User: The target is a HIT family protein from Candidatus Bathyarchaeota.

Target sequence: MAEESCIFCRIAEKKASASIVYEDNVAMAFLDIHPLNEGHTLVIPKRHYAFIYEVPEEEVAHLYKLVKKVALAVKKSVKPGGITIAQQNERAAGQDIFHVHVHVIPRYEGQKLPRFEEVQEVGRARLDEVAKKLKQHI

Starting antibody Fv, numbered sequentially along each chain: VH: QVQLQQSGAELVKPGASVKLSCKASGYTRSIYILYWVKQRPGQGLEWIGEIIIYDGAANFNEKFKSKATLTVDKSSSTAYMQLSSLTSEDSAVYYCTRHNYFDYWGQGTLVTVSA VL: DIQMTQSPASLSVSVGETVTITCRASENIGKSLAWYQQKQGKSPQLLVYAVSYLADGVPSRFSGSGSGTQYSLKINSLQSEDFGSYYCQHGLSEPRTFGGGTKLEIK

Computed backbone of the complex, before any changes:
């Protein structure tokens, strides 16, 4: 069972809104509401694990298969120059939600990524449009 | 760094309502859920409920479901809790806090219900 | 609701001693357990999350352990700034209940 104090657990249990790109029994992918670039997607296990150290190896493998699938969908949908895949563990590494999540971030030649203060929340309607595009390629 | 700033103390009469606020500042993009916690004098902590900042969805401890209403003003990163039909049992300090584990807490708002 | 039974309710100890506070959940809560410290007149502060991980800035003399339904907070070599109340809390399900608290008094 998910830990209900966690926003990602709430999303997995459909108790919080999200623009879902993919979902199966054990994992899901949805758009970040503070995207570094349009198409910035989060891939999570549905079960609550705070850090990668706690995730069973077979679930890590399943999760990363989904990460690959999402990266391909992002590449087809928003046509970036490349994809950054990142996962942070603990505060020192920059983790701010203690539920394993993998970032899939489209990147463009010559683009400097915004600083965290500069990232704006994107509205649900636009995120749903982007999610629809990604779903077509997943 | 996150800061949670709560509204000032309230002195109210039985039967009235009060609306408390909790304003987030600093690195507010990291705040997805705000939680409310009650502490009566000399007693422990009780979870009241929570609100998701980006969509306003609220969830409550059943004990407080008819007592508390939670709302949010997303543009100002401010959450509100209204307590209705106040009795002496509602006299307490009310805290707001954030995230998976309650790692940042507001300073608390004292509510005193006095006949 | 998951009940959290915390013991002892109060404890008087000297600086330099080692203290253990226990928390029992009425059902298996796995790793969904946190500890908070509340100094008199102040807001609670997170000490330990996910059973055993120390929050930022918490001294290494604090440690958490446990699994299933039984959990402990240990304070080695107690310091004068450690007095106050301590609460366990589960986050497994709603409502998120707290233990009744342990008041730690320094002799």
């Amino acid at each position: 069972m998910a830990e209900e104090s966690c926003i990602f657990c709430r999303i997995a249990e459909k108790k919080a809104s999200a623009s879902i790109v993919y979902e199966d029994n054990v994992a899901m992918a949805f758009l970040d509401i503070h995207p570094l670039n349009e198409g910035h997607t989060l891939v999570i296990p549905k079960r609550h694990y705070a850090f990668i150290y706690e995730v069973p190896e077979e679930e890590v493998a399943h999760l990363y298969k989904l990460v690959k699938k999402v990266a391909l969908a992002v590449k087809k949908s928003v046509k970036p120059g490349g994809i950054t895949i990142a996962q942070q563990n603990e505060r020192a590494a920059g983790q701010d939600i203690f539920h394993v999540h993998v970032h899939v971030i489209p990147r463009y030649e010559g683009q400097k990524l915004p600083r965290f203060e500069e990232v704006q929340e994107v509205g649900r309607a636009r995120l749903d449009e982007v999610a629809k595009k990604l779903k077509q390629h997943i | 760094q996150v800061q949670l700033q709560q509204s000032g103390a309230e002195l109210v009469k039985p039967g009235a309502s009060v609306k408390l606020s909790c304003k987030a500042s600093g690195y507010t993009r990291s705040i997805y859920i705000l939680y409310w916690v009650k502490q009566r004098p000399g007693q422990g902590l009780e979870w009241i409920g929570e609100i998701i900042i980006y969509d306003g969805a609220a969830n409550f401890n059943e004990k407080f479901k008819s007592k508390a209403t939670l709302t949010v003003d997303k543009s100002s990163s401010t959450a509100y809790m209204q307590l209705s039909s106040l009795t002496s049992e509602d006299s307490a300090v009310y805290y707001c806090t954030r995230h998976n584990y309650f790692d940042y807490w507001g300073q608390g708002t004292l509510v005193t219900v006095s006949a | 609701d998951i009940q959290m039974t915390q013991s002892p309710a109060s404890l008087s100890v000297s600086v330099g001693e080692t203290v253990t506070i226990t928390c029992r959940a009425s059902e298996n809560i796995g790793k969904s357990l946190a500890w908070y410290q509340q100094k008199q007149g102040k807001s609670p502060q997170l000490l330990v999350y996910a059973v055993s991980y120390l929050a930022d800035g918490v001294p290494s003399r604090f440690s958490g352990s446990g699994s299933g339904t039984q959990y402990s907070l240990k304070i080695n070599s107690l310091q004068s700034e450690d007095f106050g109340s301590y609460y366990c809390q589960h986050g497994l399900s709603e409502p998120r209940t707290f233990g009744g608290g342990t008041k730690l008094e320094i002799k």

Advisor: All structures and binding effects here are inferred by computation, not observed.

User: What happens with VH threonine in place of Asp55, arginine in place of Asn100 and isoleucine in place of Asp103, plus VL glutamine in place of Glu94?

Advisor: Computed binding drops sharply. No reliable pose emerges, so the cause is uncertain. The original residues hydrogen-bond to target Ser17, Ser5 and Phe98 and form salt bridges with target Arg91 and Arg10.

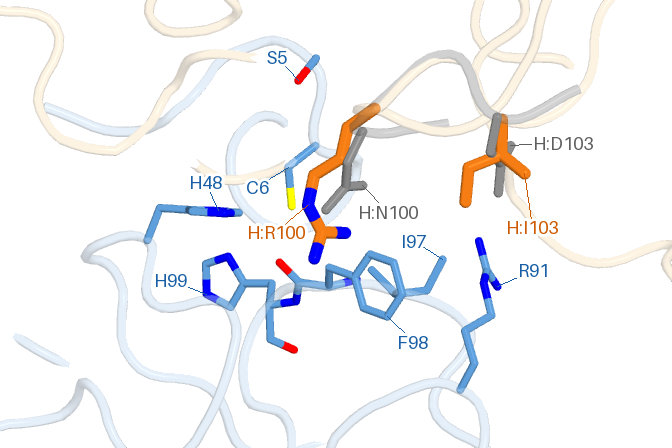
VH Arg100 and Ile103 overlaid on the earlier pose near target Ser5, Arg91 and Phe98, with old side chains gray, new ones orange and target residues blue. Here and below, any dashes link polar atoms that lie close in one sampled model; the text follows the consensus of the predictions, so the two can differ.

User: And VH isoleucine in place of Tyr32, with glutamate in place of Ile52?

Advisor: The pair is predicted to destabilize the complex greatly, and its placement is uncertain. Both original side chains rest against target Ile7, so shrinking one and charging the other may spoil a hydrophobic contact.

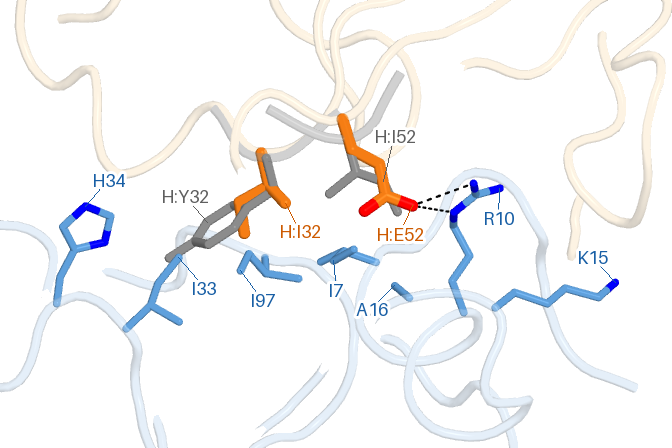
VH Ile32 and Glu52 with target Ile7, Ala16 and His34.

User: What about VH phenylalanine in place of Tyr27, proline in place of Tyr54 and threonine in place of Asp55, with VL glutamine in place of Arg96?

Advisor: Computed binding goes down. VH positions 54 and 55 lose their hydrogen bonds to target Ser17, VH 27 leaves target Phe116, and VL 96 releases target Glu4. Any of these losses could matter.

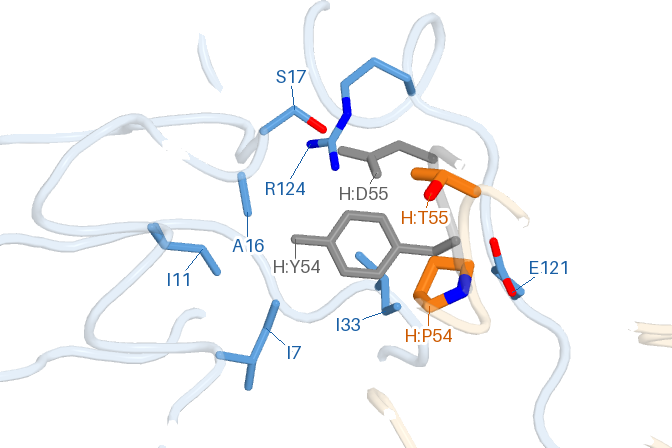
VH Pro54 and Thr55 with target Ile7, Ser17 and Ile33.

User: How does VH tyrosine in place of Ile31 fare?

Advisor: It is predicted to be neutral. Isoleucine makes no lasting contact, whereas tyrosine reaches a largely hydrophobic patch including target Phe8, Ile11, Phe30 and Ile33, and hydrogen-bonds to the target's Leu31 backbone. VH Tyr32 meanwhile loses target Ile7 and Ile33, perhaps offsetting the gain. The starting design remains the running best.

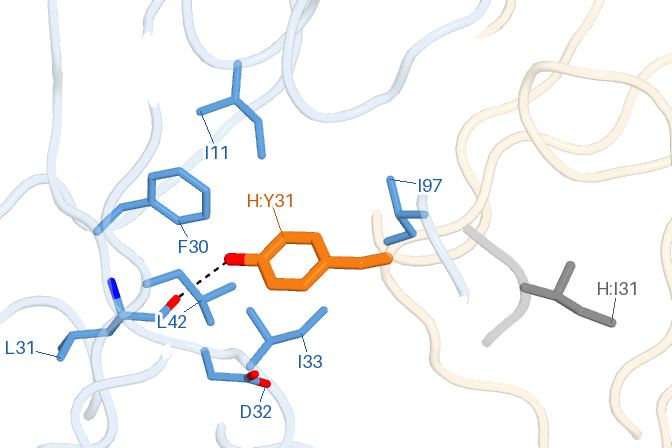
VH Tyr31 near target Ile11, Phe30 and Leu31, with the old binder overlaid on the new pose.

User: Suppose VH tyrosine in place of Ile31 comes with glutamate in place of Asp55 and glycine in place of His99, plus VL isoleucine in place of Leu92?

Advisor: This candidate is predicted to stabilize the complex and becomes the running best. VH Tyr31 occupies the same patch, and VL Ile92 settles against target Met1. VH Glu55 keeps a backbone hydrogen bond to target Ser17 that aspartate loses with Tyr31 alone, perhaps through longer reach. VH Gly99 gives up only glancing contacts. No single edit can take the credit.

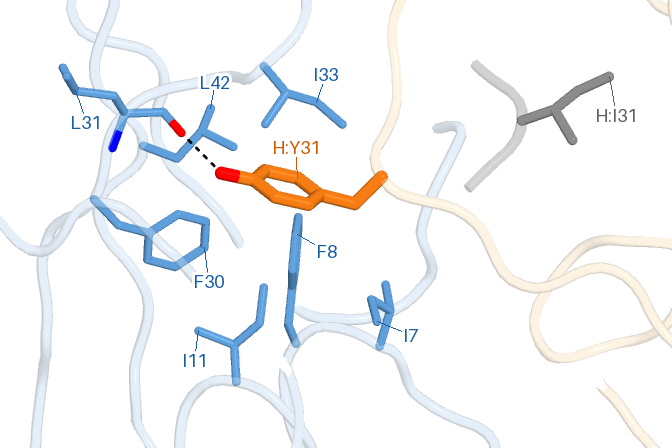
VH Tyr31 near target Ile7, Phe8 and Phe30, with the old binder overlaid on the new pose.

User: What does VH glutamine in place of Asn100 do?

Advisor: Computed binding goes up, and the edit is carried forward. Both amides in CDR-H3 touch target Ser5, Cys6 and Phe98 and hydrogen-bond to that phenylalanine's backbone. The extra methylene may ease the fit, but these unchanged contacts don't explain the gain.

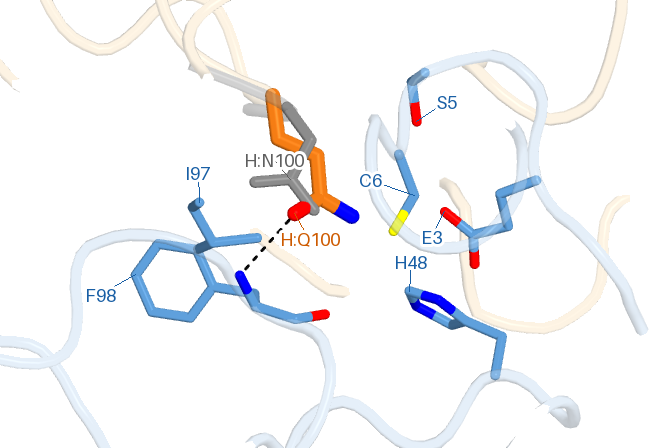
VH Gln100 with target Ser5, Cys6 and Phe98.

User: And VH tryptophan in place of Tyr101, with VL histidine in place of Ser93?

Advisor: Together they are predicted to be deleterious. Tryptophan meets target Phe98 as tyrosine does, and histidine lies closer against target Glu4 than serine. The contacts offer no clear reason.

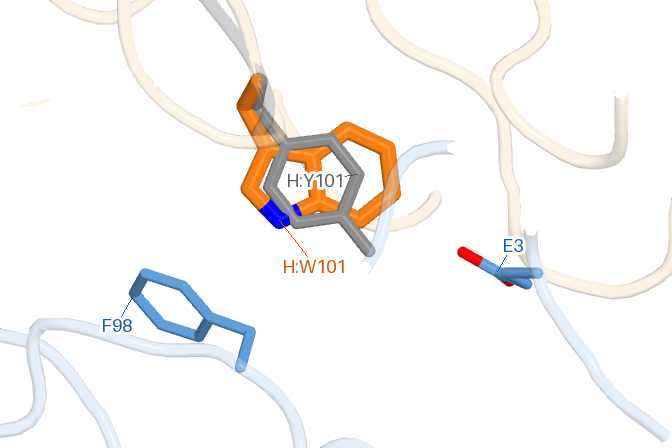
VH Trp101 with target Glu3 and Phe98.

User: What about VL leucine in place of both Glu94 and Arg96?

Advisor: The pair is predicted to be beneficial, giving a new running best. In CDR-L3, Leu94 lies against target Glu4, and Leu96 keeps arginine's contact with target Ser5. A salt bridge to target Arg10 disappears, but so does the like-charge pairing of VL Glu94 with target Glu4. Relieving that repulsion may help, though neither edit is tested alone.

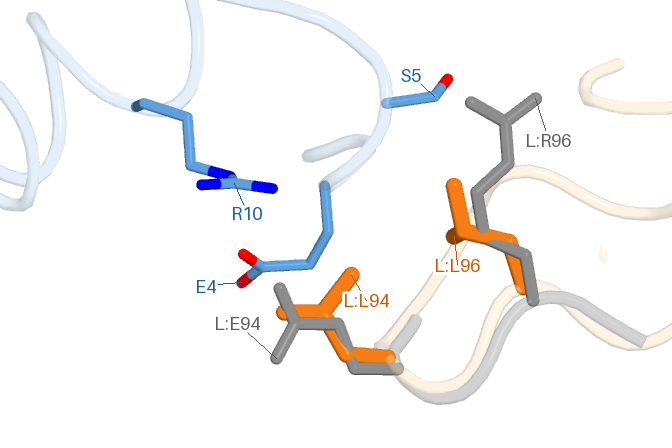
VL Leu94 and Leu96 with target Glu4, Ser5 and Arg10.

User: How about VH phenylalanine in place of Gln100, with VL histidine in place of Leu96?

Advisor: These are predicted to destabilize the complex. Lacking an amide, VH Phe100 loses the hydrogen bond to target Phe98 and retains only target Ser5. VL His96 gains target Glu4, while VL Leu94 loses it. The missing bond is a plausible contributor.

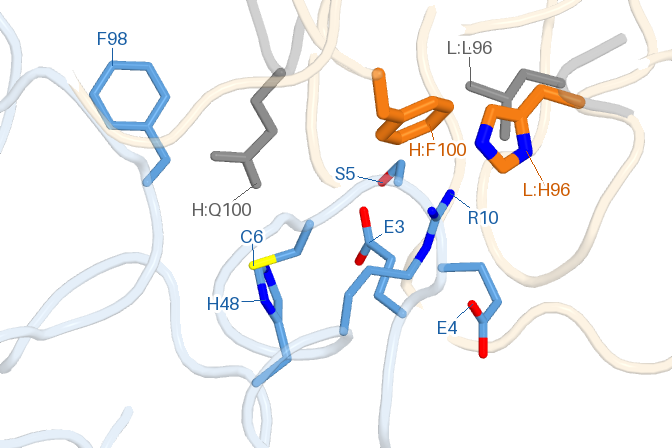
VH Phe100 and VL His96 with target Glu4, Ser5 and Phe98.

User: And VL tyrosine in place of Ser32?

Advisor: Computed binding falls. The ring touches target Met1, Glu3 and His48, but serine's hydrogen bond to target Glu3 disappears, as does VL Ile92's contact with target Met1. A small hydrogen-bond donor seems to suit this spot better.

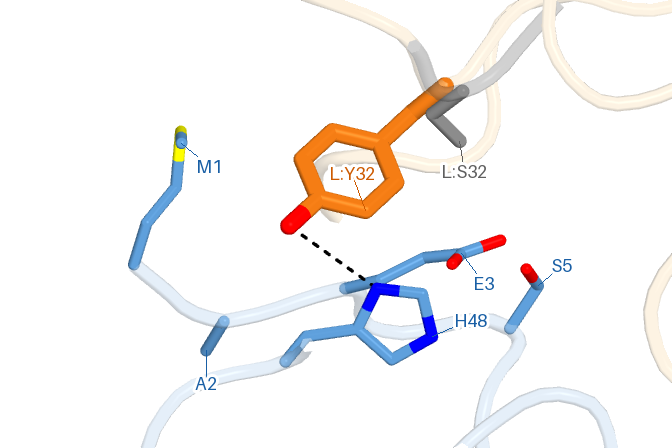
VL Tyr32 with target Met1, Glu3 and His48.

User: What about VH threonine in place of Ala58, with VL valine in place of Ile29?

Advisor: The pair is predicted to be neutral. Neither original residue holds the target, and of the replacements only valine grazes it, at Met1.

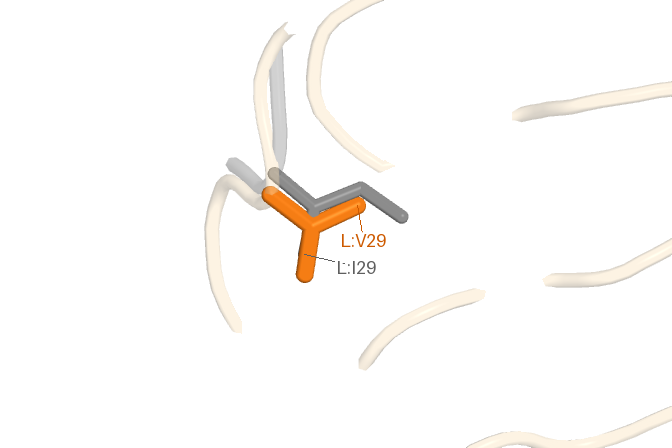
VL Val29, with no target residue close enough to draw.

User: Suppose VH has phenylalanine in place of Tyr54 and valine in place of Tyr101, while VL has aspartate in place of Tyr49 and isoleucine in place of Tyr53?

Advisor: This is predicted to be strongly deleterious. VH 101 and VL 49 both leave target Phe98, and VL 53 leaves target Phe51. VH Phe54 keeps its hydrophobic partners but has no hydroxyl for target Ser17. The combined loss of aromatic packing probably matters.

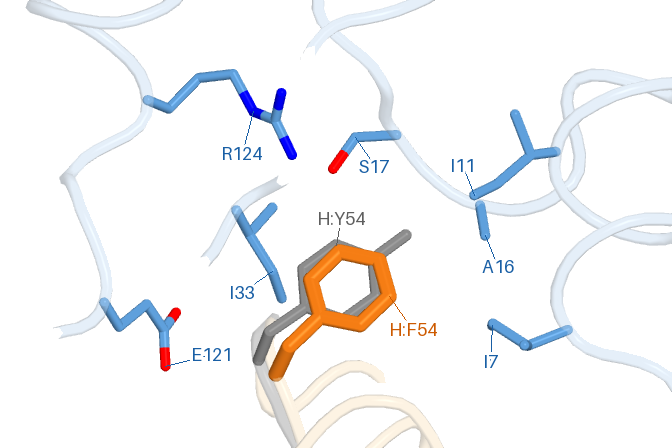
VH Phe54 with target Ile7, Ser17 and Ile33.

User: And VH threonine in place of Ala58 alone?

Advisor: Computed binding holds steady. Neither side chain engages the target from this CDR-H2 position.

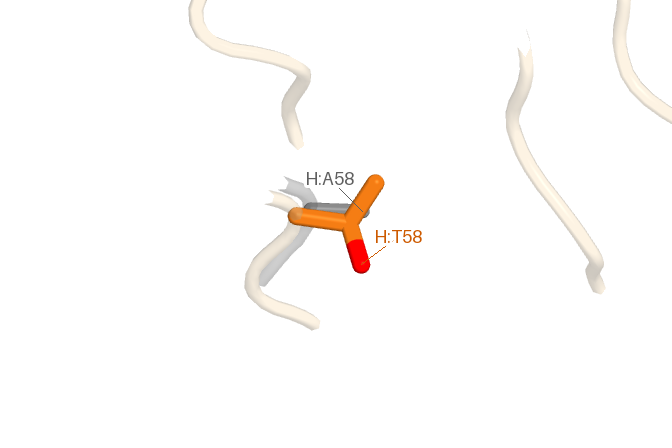
VH Thr58, with no target residue in drawing range.

User: What of VH serine in place of Ala57, with VL valine in place of Ile29?

Advisor: These are predicted to be neutral. VH 57 makes no lasting contact either way, and valine only brushes target Met1.

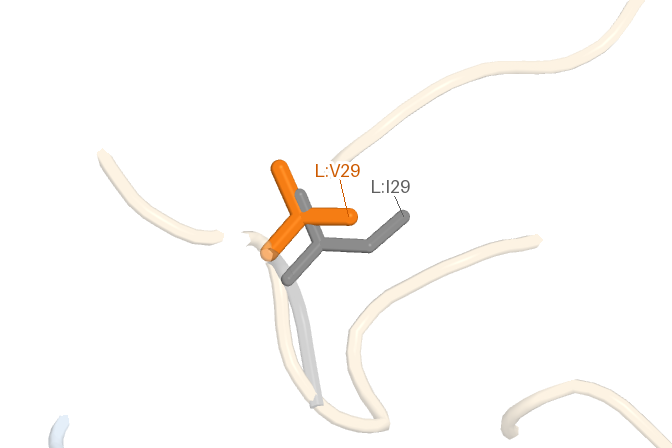
VL Val29, shown without target residues because none is near enough.

User: How about VH valine in place of Tyr31, with VL leucine in place of Ser32, alanine in place of Ile92 and leucine in place of Ser93?

Advisor: Computed binding goes down. VH Val31 vacates the hydrophobic patch, although VH Tyr32 regains target Ile7 and Ile33. VL Leu32 cannot hydrogen-bond to target Glu3, and VL Ala92 loses target Met1. VL Leu93's packing against target Glu4 apparently doesn't compensate.

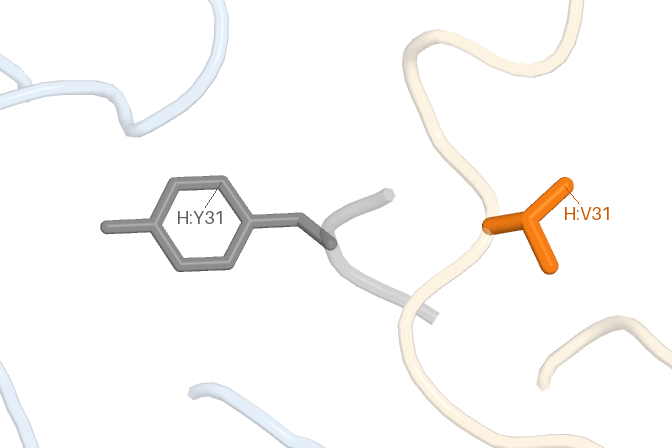
VH Val31, with the old binder overlaid on the new pose and no target residue near enough to draw.

User: And VL valine in place of Ile29 alone?

Advisor: It is predicted to be neutral, consistent with trading no lasting contact for a faint one with target Met1.

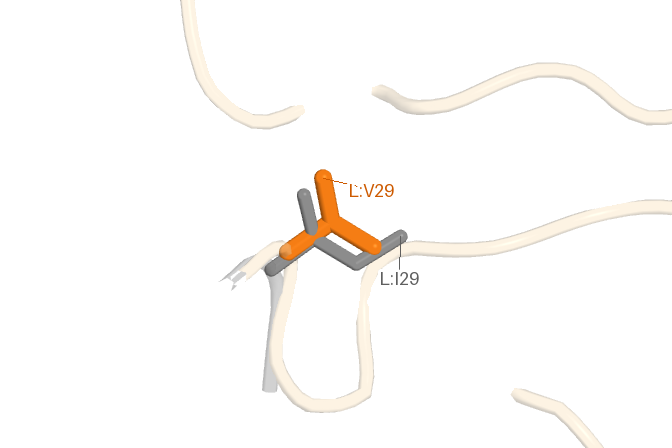
VL Val29, with no target residue within drawing distance.

User: What does VL threonine in place of Lys31 do?

Advisor: Computed binding barely moves. Lysine's salt bridge with target Glu54 disappears and threonine only skims target Glu3, so that bridge seems dispensable.

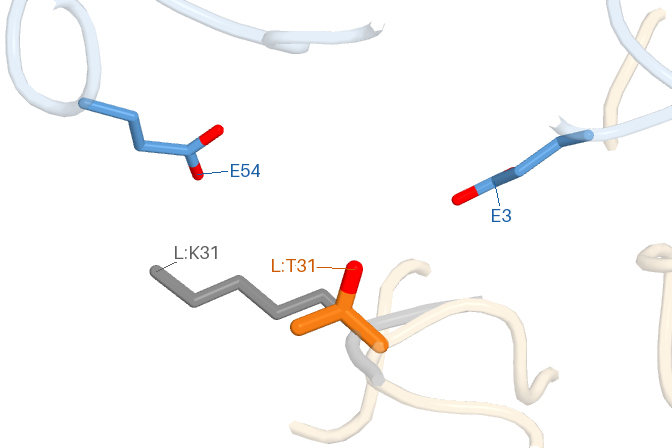
VL Thr31 with target Glu3 and Glu54.

User: Which design is best overall?

Advisor: The candidate carrying VH Tyr31, Glu55, Gly99 and Gln100 with VL Ile92, Leu94 and Leu96. It is predicted to bind far better than the start, with a confidently modelled interface.

Its sequence: VH: QVQLQQSGAELVKPGASVKLSCKASGYTRSYYILYWVKQRPGQGLEWIGEIIIYEGAANFNEKFKSKATLTVDKSSSTAYMQLSSLTSEDSAVYYCTRGQYFDYWGQGTLVTVSA VL: DIQMTQSPASLSVSVGETVTITCRASENIGKSLAWYQQKQGKSPQLLVYAVSYLADGVPSRFSGSGSGTQYSLKINSLQSEDFGSYYCQHGISLPLTFGGGTKLEIK

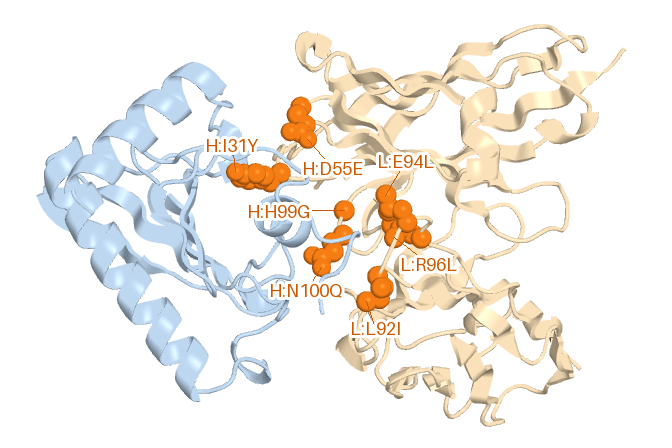
The final complex, with the target pale blue, the binder pale orange and side chains that differ from the start as orange spheres.

User: What does this target want from a binder?

Advisor: The predictions favor aromatic side chains on its hydrophobic surfaces: VH Tyr101 and VL Tyr49 on target Phe98, VL Tyr53 on target Phe51, and VH Tyr54 on target Ile7 and Ile33. VH Tyr31 covers the patch around target Phe8 and Phe30, though it brings no predicted gain alone.

They also favor well-placed hydrogen bonds: VH Tyr54 and Glu55 to target Ser17, VH Gln100 to the target's Phe98 backbone, and small VL Ser32 to target Glu3. Along the target's N-terminus, aliphatic residues at VL 92, 94 and 96 are preferred.

The predictions argue against bulk at VL 32, removing the interface tyrosines together, and probably an acid beside target Glu4. Most of these readings rest on grouped edits, so individual contributions remain uncertain.